Editing a nanobody against a GRF-like zinc ribbon protein

The target is a GRF-like zinc ribbon domain-containing protein from the fungal order Pleosporales, or possibly one domain of it. Its site combines aromatic side chains on strands with loops rich in arginine.

Target sequence: MTTSSTPAYPSRCRRCDSRVTLMFTRSNNRIGNAGRPYYKCLTCTKFLCFADSRGLDPSNPLCSCGIPSRRQISGPARCVPRGLHYVCSQGGCSFYSPMHGDYGQISLDEEIASLFIQLSFI

Starting nanobody: QVQLVESGGGSVQAGGSLRLSCAASGYTLSTNAVGWFRQAPGKEREGVAALDGGDGSTYYADSVKGRFTVSLDNAKNTVYLQMNSLKPEDTALYYCAATDTRGFDLEDADFYTYWGQGTQVTVSA

Computed backbone of the complex, before any changes:
Amino acid sequence: MTTSSTPAYPSRCRRCDSRVTLMFTRSNNRIGNAGRPYYKCLTCTKFLCFADSRGLDPSNPLCSCGIPSRRQISGPARCVPRGLHYVCSQGGCSFYSPMHGDYGQISLDEEIASLFIQLSFI
Amino acid sequence: QVQLVESGGGSVQAGGSLRLSCAASGYTLSTNAVGWFRQAPGKEREGVAALDGGDGSTYYADSVKGRFTVSLDNAKNTVYLQMNSLKPEDTALYYCAATDTRGFDLEDADFYTYWGQGTQVTVSA
């Protein structure tokens, strides 16, 4: 019986080979990121990647590691608030790719962003 | 090796000003996010101000808007925090921090990789 669905995620930091630590973002973070699980290397103090399946899709662009990236939105403080983009899904490279529409980076309004979070699209 | 070194902390009376500096080595500040965080005893660390040199985005906590300004001197690879109209509530250990990747919230310490030692700011009533 193999019922476990374990996302591909690092068990060790690629920089220093220390075991990674499961952490949770603070409860007062912006909507969608409060209490969210992520992996961090405490030796390097490096955020690696989120530990959930949000934004993961096999059809996403490949990162520099050769694996499908994670879709995310930028925070409200960015020049393009709630702008869609892709990052490395395992923290193995610095891949960053904005999603562009016909008129620049696609930005979600707050209602649509909330829906996408509920559906795990981001 | 990346190093961030803060300076400019000290004691000042309410209403005064201080300028904090964060000099970076082994890291180019103009390419990613750099920010100022603070932590008072018994409180959570909080984001104060941040700037992403790559896309020009800035962040300011509501409690400091209009009083604090973050800026970057590319030639000196140094980020500054100008703090005006200081209040006793601004008393804290102030840290400079920088990311090694893009796409994450500027105000959230969880996403910052490199950290300075901190510089103390004390504002007396």

All structures and binding changes here are computed predictions, not observations. Numbering is sequential along each chain, with no antibody scheme applied.

At the start, the binder's CDR2 loop meets target Ala77, Arg78 and Cys79, while CDR3 spreads across target Tyr38, Phe47, Phe50 and several basic residues. Each mutant is made from the running best and compared with it.

Mutant 1. What does Asp52Trp + Tyr59Val do in CDR2? Result: The modelled interface deteriorates, and the starting design stays. Binder Asp52 forms a salt bridge with target Arg78, which tryptophan only grazes. Binder Val59 keeps the tyrosine's contact with target Ala77 and also reaches Arg78. Losing the charge pair, along with hydrogen bonds in CDR3, probably outweighs the new packing.

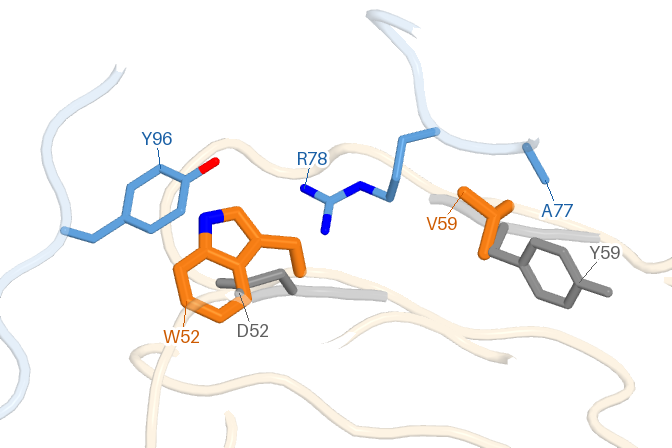
Asp52Trp + Tyr59Val near target Ala77 and Arg78, with old side chains gray, new ones orange and target residues blue. The close-ups each come from a single predicted structure, whose polar contacts are dashed; a bond that most other predictions lack is treated as absent in the text.

Mutant 2. How does Ala33Val + Phe104Gly fare, in CDR1 and CDR3? Result: The modelled interface improves, and both edits are carried forward. Binder position 33 has no lasting target contact either way. Glycine gives up the phenylalanine's packing against target Phe47 and Phe50 but keeps its backbone hydrogen bond to Arg78. The contacts do not explain the gain, though a small, flexible residue may let CDR3 settle more easily.

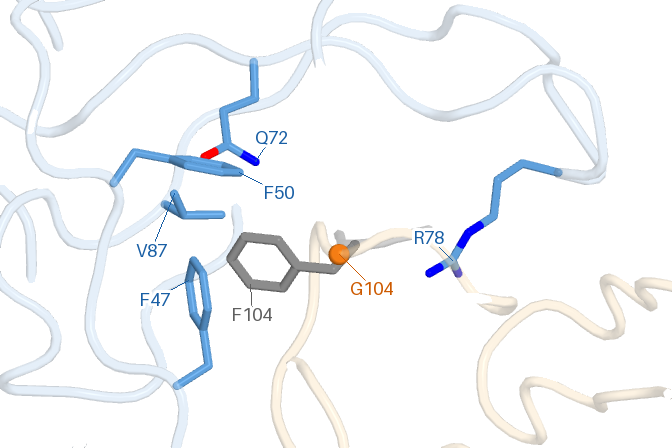
Phe104Gly beside target Phe47, Phe50 and Arg78.

Mutant 3. What follows from Asp55Met + Leu106Gln, in CDR2 and CDR3? Result: The modelled interface deteriorates sharply, so neither edit is kept. Binder position 55 trades a salt bridge with target Arg78 for packing against Tyr96 and Pro98. Binder Gln106 hydrogen-bonds to that arginine, where leucine lay against it. The pose shifts and bonds to target Arg78 and Cys79 disappear elsewhere, suggesting that the arginine's original partners help position the nanobody.

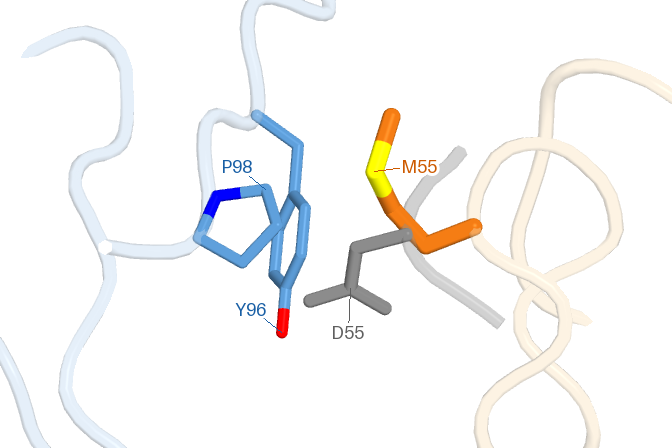
Asp55Met with target Tyr96 and Pro98.

Mutant 4. Does Thr58Ser + Phe111Leu, in the same loops, make a difference? Result: It does, as the modelled interface deteriorates, and the running best stands. Binder position 58 only brushes target Ala77 with either side chain. Binder Phe111 rests against target Phe47 and Phe50, whereas leucine scarcely reaches Phe47. This aromatic patch seems to prefer a broad ring at position 111.

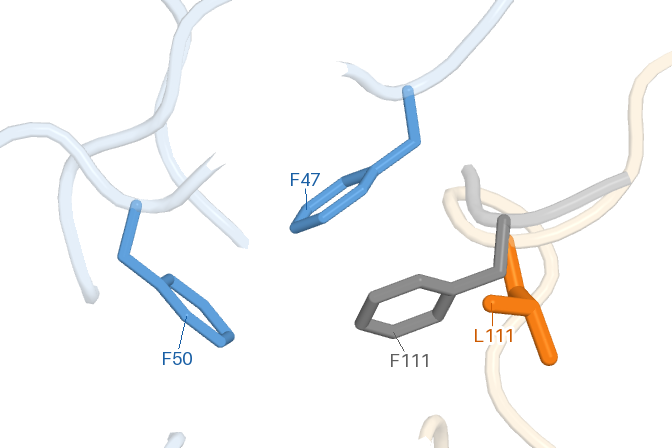
Phe111Leu next to target Phe47 and Phe50.

Mutant 5. What about Ser57Thr + Thr113Tyr, again in CDR2 and CDR3? Result: The pair is dropped because the modelled interface deteriorates greatly. In the running best, binder Ser57 lies against target Arg78 and hydrogen-bonds to the Cys79 backbone, while the backbone of binder Thr113 bonds to target Thr45. The mutant cannot be placed reliably, so its contacts are unknown. Extra bulk at either position may be the obstacle.

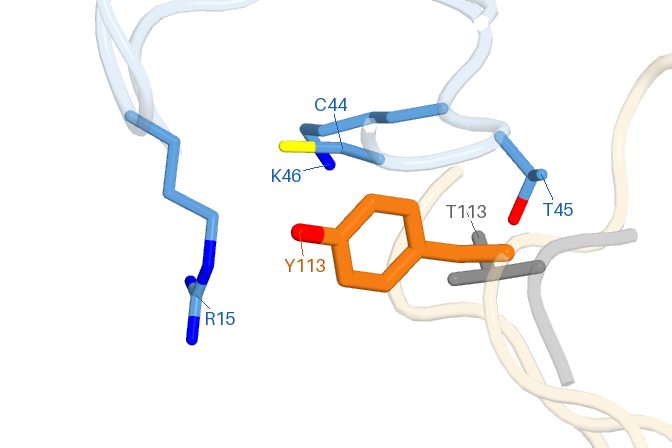
Thr113Tyr with target Arg15, Thr45 and Lys46.

Mutant 6. How does the design respond to Asp52Thr + Tyr112Trp? Result: Its modelled interface deteriorates severely, and the edits are discarded. Threonine cannot replace the salt bridge from binder Asp52 to target Arg78. The pose moves, and binder Asp55 and Ser57 lose their hold on the same target loop. In CDR3, position 112 makes only glancing contact before and after. As in mutant 1, the missing carboxylate is the likelier cause, although it is not changed alone.

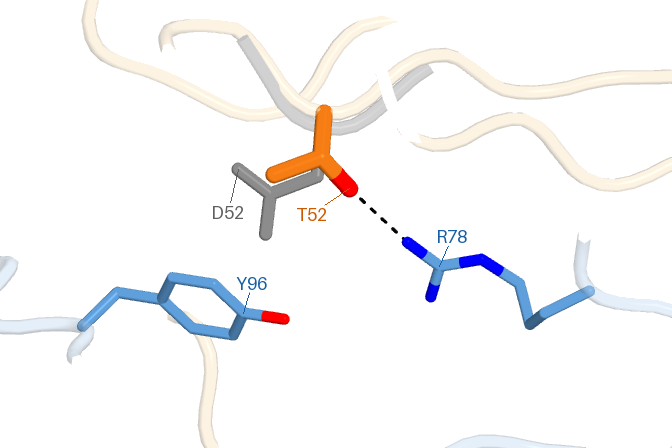
Asp52Thr near target Arg78 and Tyr96.

Mutant 7. Where does Glu107Asp + Thr113Asn, within CDR3, lead? Result: The modelled interface deteriorates, leaving the running best unchanged. Binder position 107 goes from no stable contact to skimming target Arg26. Binder Asn113 keeps the backbone bond to target Thr45, packs against Thr45 and Lys46, and bonds to the Phe47 backbone. Hydrogen bonds to target Asn33 and Lys40 vanish elsewhere, which may offset these gains, but the contacts give no clear explanation.

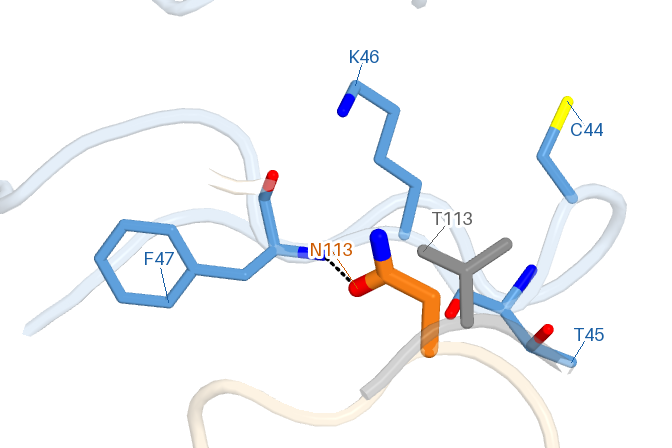
Thr113Asn alongside target Thr45, Lys46 and Phe47.

Mutant 8. What is the effect of Arg102Ser + Leu106Ile in CDR3? Result: The modelled interface deteriorates by a wide margin, and both edits are left behind. Binder Arg102 sits near the like charge of target Arg78, but it also leans on Tyr96, and binder Leu106 lies along target Arg78. No dependable pose emerges for the mutant. Serine would remove the repulsion, yet its short reach, or isoleucine's different branching, may cost more in packing.

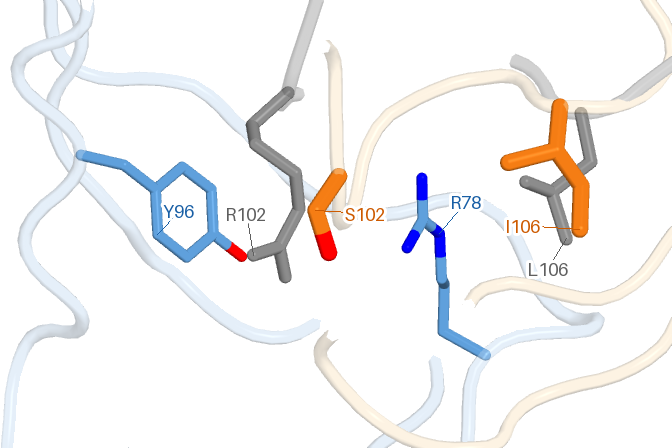
Arg102Ser + Leu106Ile with target Arg78 and Tyr96.

Mutant 9. What happens with Thr101Gln + Phe111Tyr, also in CDR3? Result: Here the modelled interface improves, giving a new running best. Binder Gln101 touches target Lys46 and Phe47 lightly, where threonine packed against Phe47. Binder Tyr111 keeps a ring on target Phe47 but lets go of Phe50. Elsewhere, binder Asp52 and Arg102 gain contacts with target Arg78, and binder Asp100 meets target Ser94. The benefit may come from this wider adjustment, and neither edit can claim it alone.

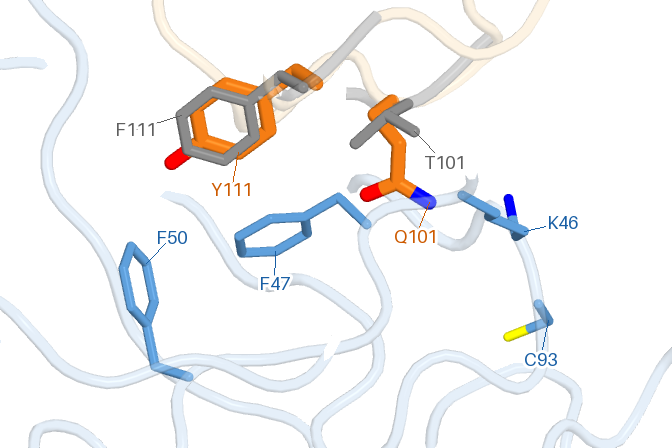
Thr101Gln + Phe111Tyr beside target Lys46, Phe47 and Phe50.

Mutant 10. How does CDR2 take Gly56Tyr + Ser57Met? Result: The modelled interface deteriorates steeply, so the running best remains. Binder Tyr56 finds no steady partner, where glycine brushed target Cys79. Binder Met57 lies across target Arg78, Cys79 and Val80 but lacks the hydroxyl that bonded to the Cys79 backbone. The pose shifts and the contacts just gained are lost. Together with mutant 5, this suggests that position 57 suits a very small polar side chain.

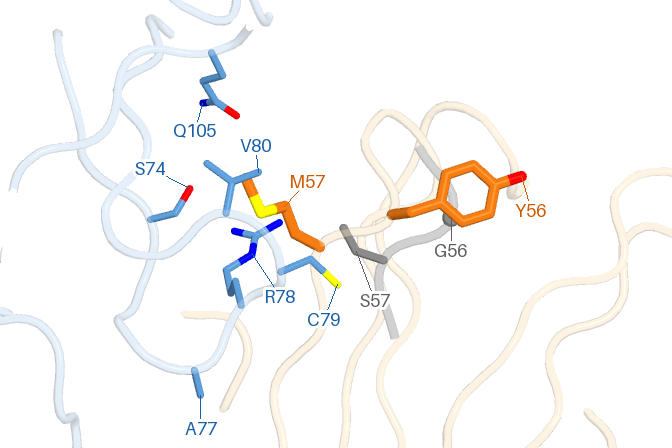
Gly56Tyr + Ser57Met near target Arg78, Cys79 and Val80.

Mutant 11. What comes of Gly103Tyr + Gly104Leu in CDR3? Result: The modelled interface deteriorates, and the glycines stay. Their backbone hydrogen bonds to target Gln72 and Arg78 give way to packing, with tyrosine against target His85, Val87 and Tyr96, and leucine against Phe47 and Phe50. Binder Arg102 also loses target Tyr96, and a salt bridge to target Lys40 goes. Backbone fit seems to matter more here than filling space.

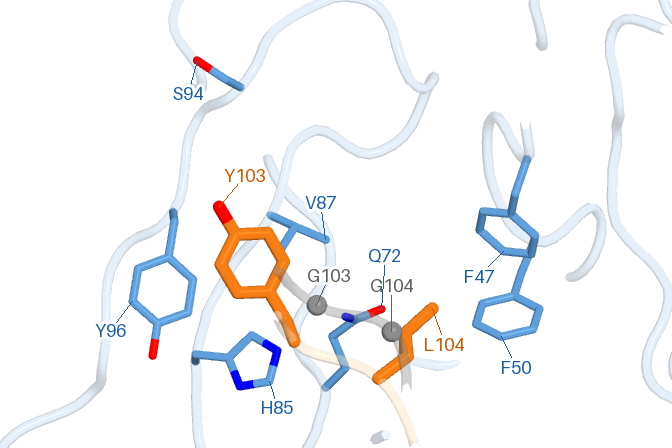
Gly103Tyr + Gly104Leu among target Phe47, Phe50, His85, Val87 and Tyr96.

Mutant 12. And Gln101Thr + Gly104Pro, in the same loop? Result: With these edits the modelled interface deteriorates greatly, and they are set aside. Binder Thr101 regains its packing against target Phe47. Binder Pro104 makes a backbone bond with target Gly75 in place of glycine's bond to Arg78, and other contacts with that arginine fall away. Proline is rigid and has no backbone NH, so it may prevent the loop shape that glycine allows.

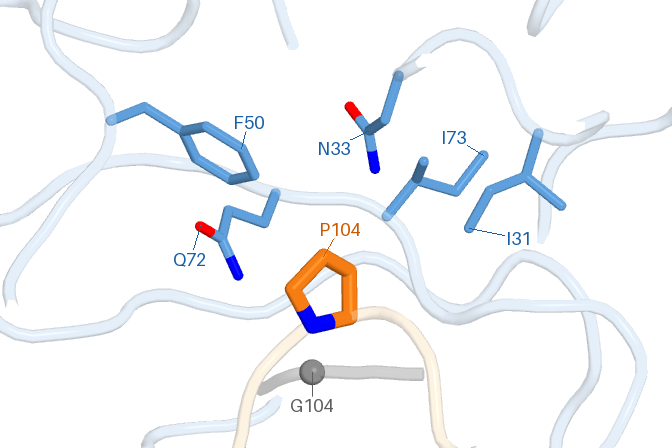
Gly104Pro with target Asn33, Phe50 and Gln72.

Mutant 13. What does Gln101His + Tyr111Glu bring to CDR3? Result: The modelled interface deteriorates heavily, and the running best holds. Before the edits, binder Gln101 grazes target Lys46 and Phe47, and binder Tyr111 rests on that phenylalanine. The new pose is too uncertain to read. A carboxylate would plausibly be a poor substitute for a ring against this nonpolar surface, though histidine may contribute too.

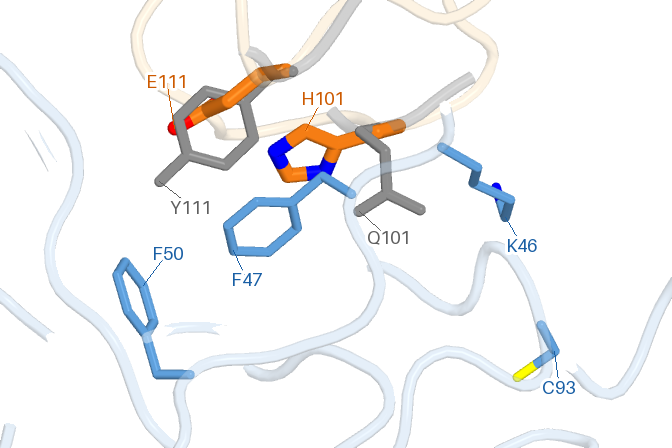
Gln101His + Tyr111Glu near target Lys46, Phe47 and Phe50.

Mutant 14. How does Tyr111Leu + Tyr114Gln, toward the end of CDR3, compare? Result: Neither edit survives, as the modelled interface deteriorates sharply. Leucine still meets target Phe47, but glutamine loses the hydrogen bond from binder Tyr114 to target Arg15, and binder Asp100 leaves target Ser94. Either edit could be responsible. Leucine at 111 also features in mutant 4, which suggests that nonpolar contact alone does not replace the ring.

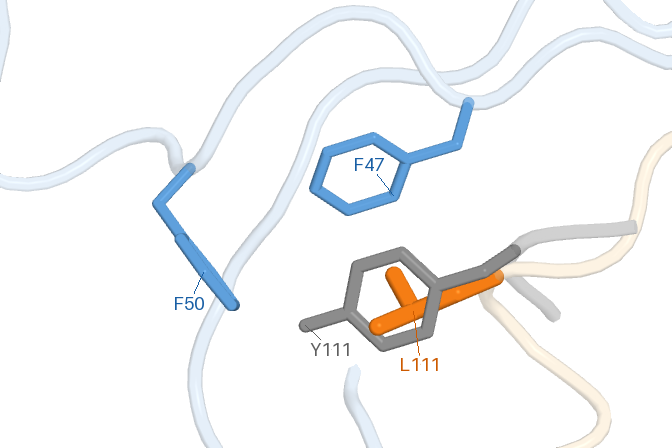
Tyr111Leu beside target Phe47 and Phe50.

Mutant 15. What changes with Gly53Pro + Asp110Ile, in CDR2 and CDR3? Result: The modelled interface improves, and both edits are kept. Binder Asp110 has a hydrogen bond to target Tyr38 and a salt bridge to Lys40. Isoleucine gives up both, stays against target Tyr38 and adds Phe47, so a nonpolar side chain may suit these rings better. Binder framework residues Glu44 and Arg45 also engage target Arg26. Binder position 53 has no steady target contact either way, though proline might stiffen CDR2.

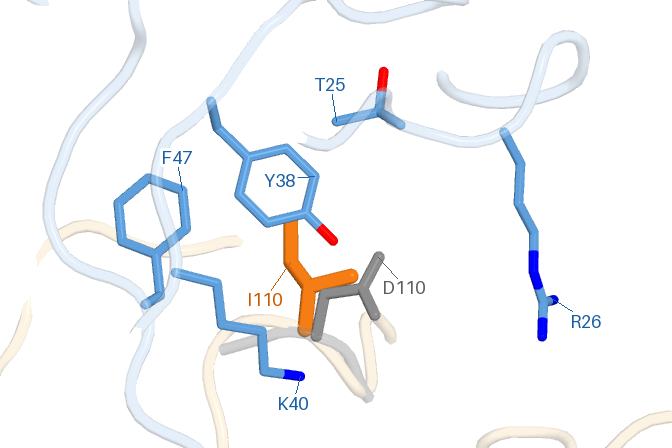
Asp110Ile with target Arg26, Tyr38, Lys40 and Phe47.

The overall best is mutant 15, whose modelled interface improves greatly on the start and is predicted with confidence. It carries Ala33Val + Gly53Pro + Thr101Gln + Phe104Gly + Asp110Ile + Phe111Tyr.

Final nanobody: QVQLVESGGGSVQAGGSLRLSCAASGYTLSTNVVGWFRQAPGKEREGVAALDPGDGSTYYADSVKGRFTVSLDNAKNTVYLQMNSLKPEDTALYYCAATDQRGGDLEDAIYYTYWGQGTQVTVSA

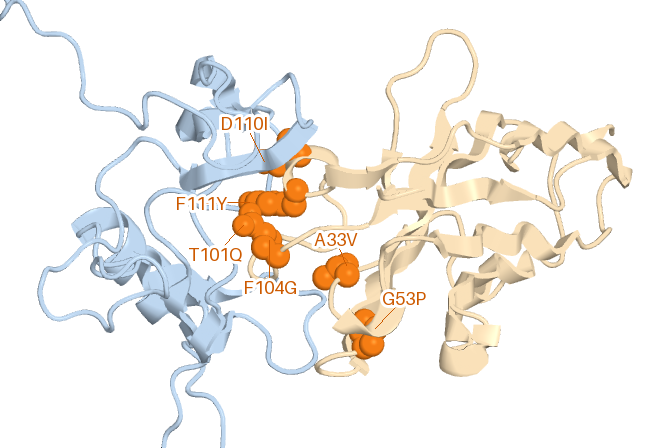
The whole final complex, with the target pale blue, the binder pale orange and side chains that differ from the start as orange spheres.

What does this target want from a binder? Because the edits come in pairs, preferences at single positions are inferences. The predictions favor surrounding target Arg78 with the binder's Asp52 and Asp55 for charge pairing, Leu106 for packing, and Ser57, which also bonds to the neighbouring target backbone. They favor glycines at binder positions 103 and 104, whose backbones bond to target Gln72 and Arg78.

Over target Tyr38 and Phe47, the predictions favor a nonpolar side chain at binder position 110 and an aromatic ring at 111. Binder Gln101 bonds to target Lys46 and the Phe47 backbone, and binder Arg102 reaches target Tyr96. Acidic binder residues meet the surrounding positive charges: Glu44 pairs with target Arg26, Asp100 with target Arg15 and Lys46, and Asp105 with target Arg30.

In the binder, the predictions disfavor removing the CDR2 aspartates, enlarging Ser57, putting bulk or proline into the CDR3 glycine pair, and losing the ring at 111. They also give little reward for new packing that displaces the contacts around target Arg78.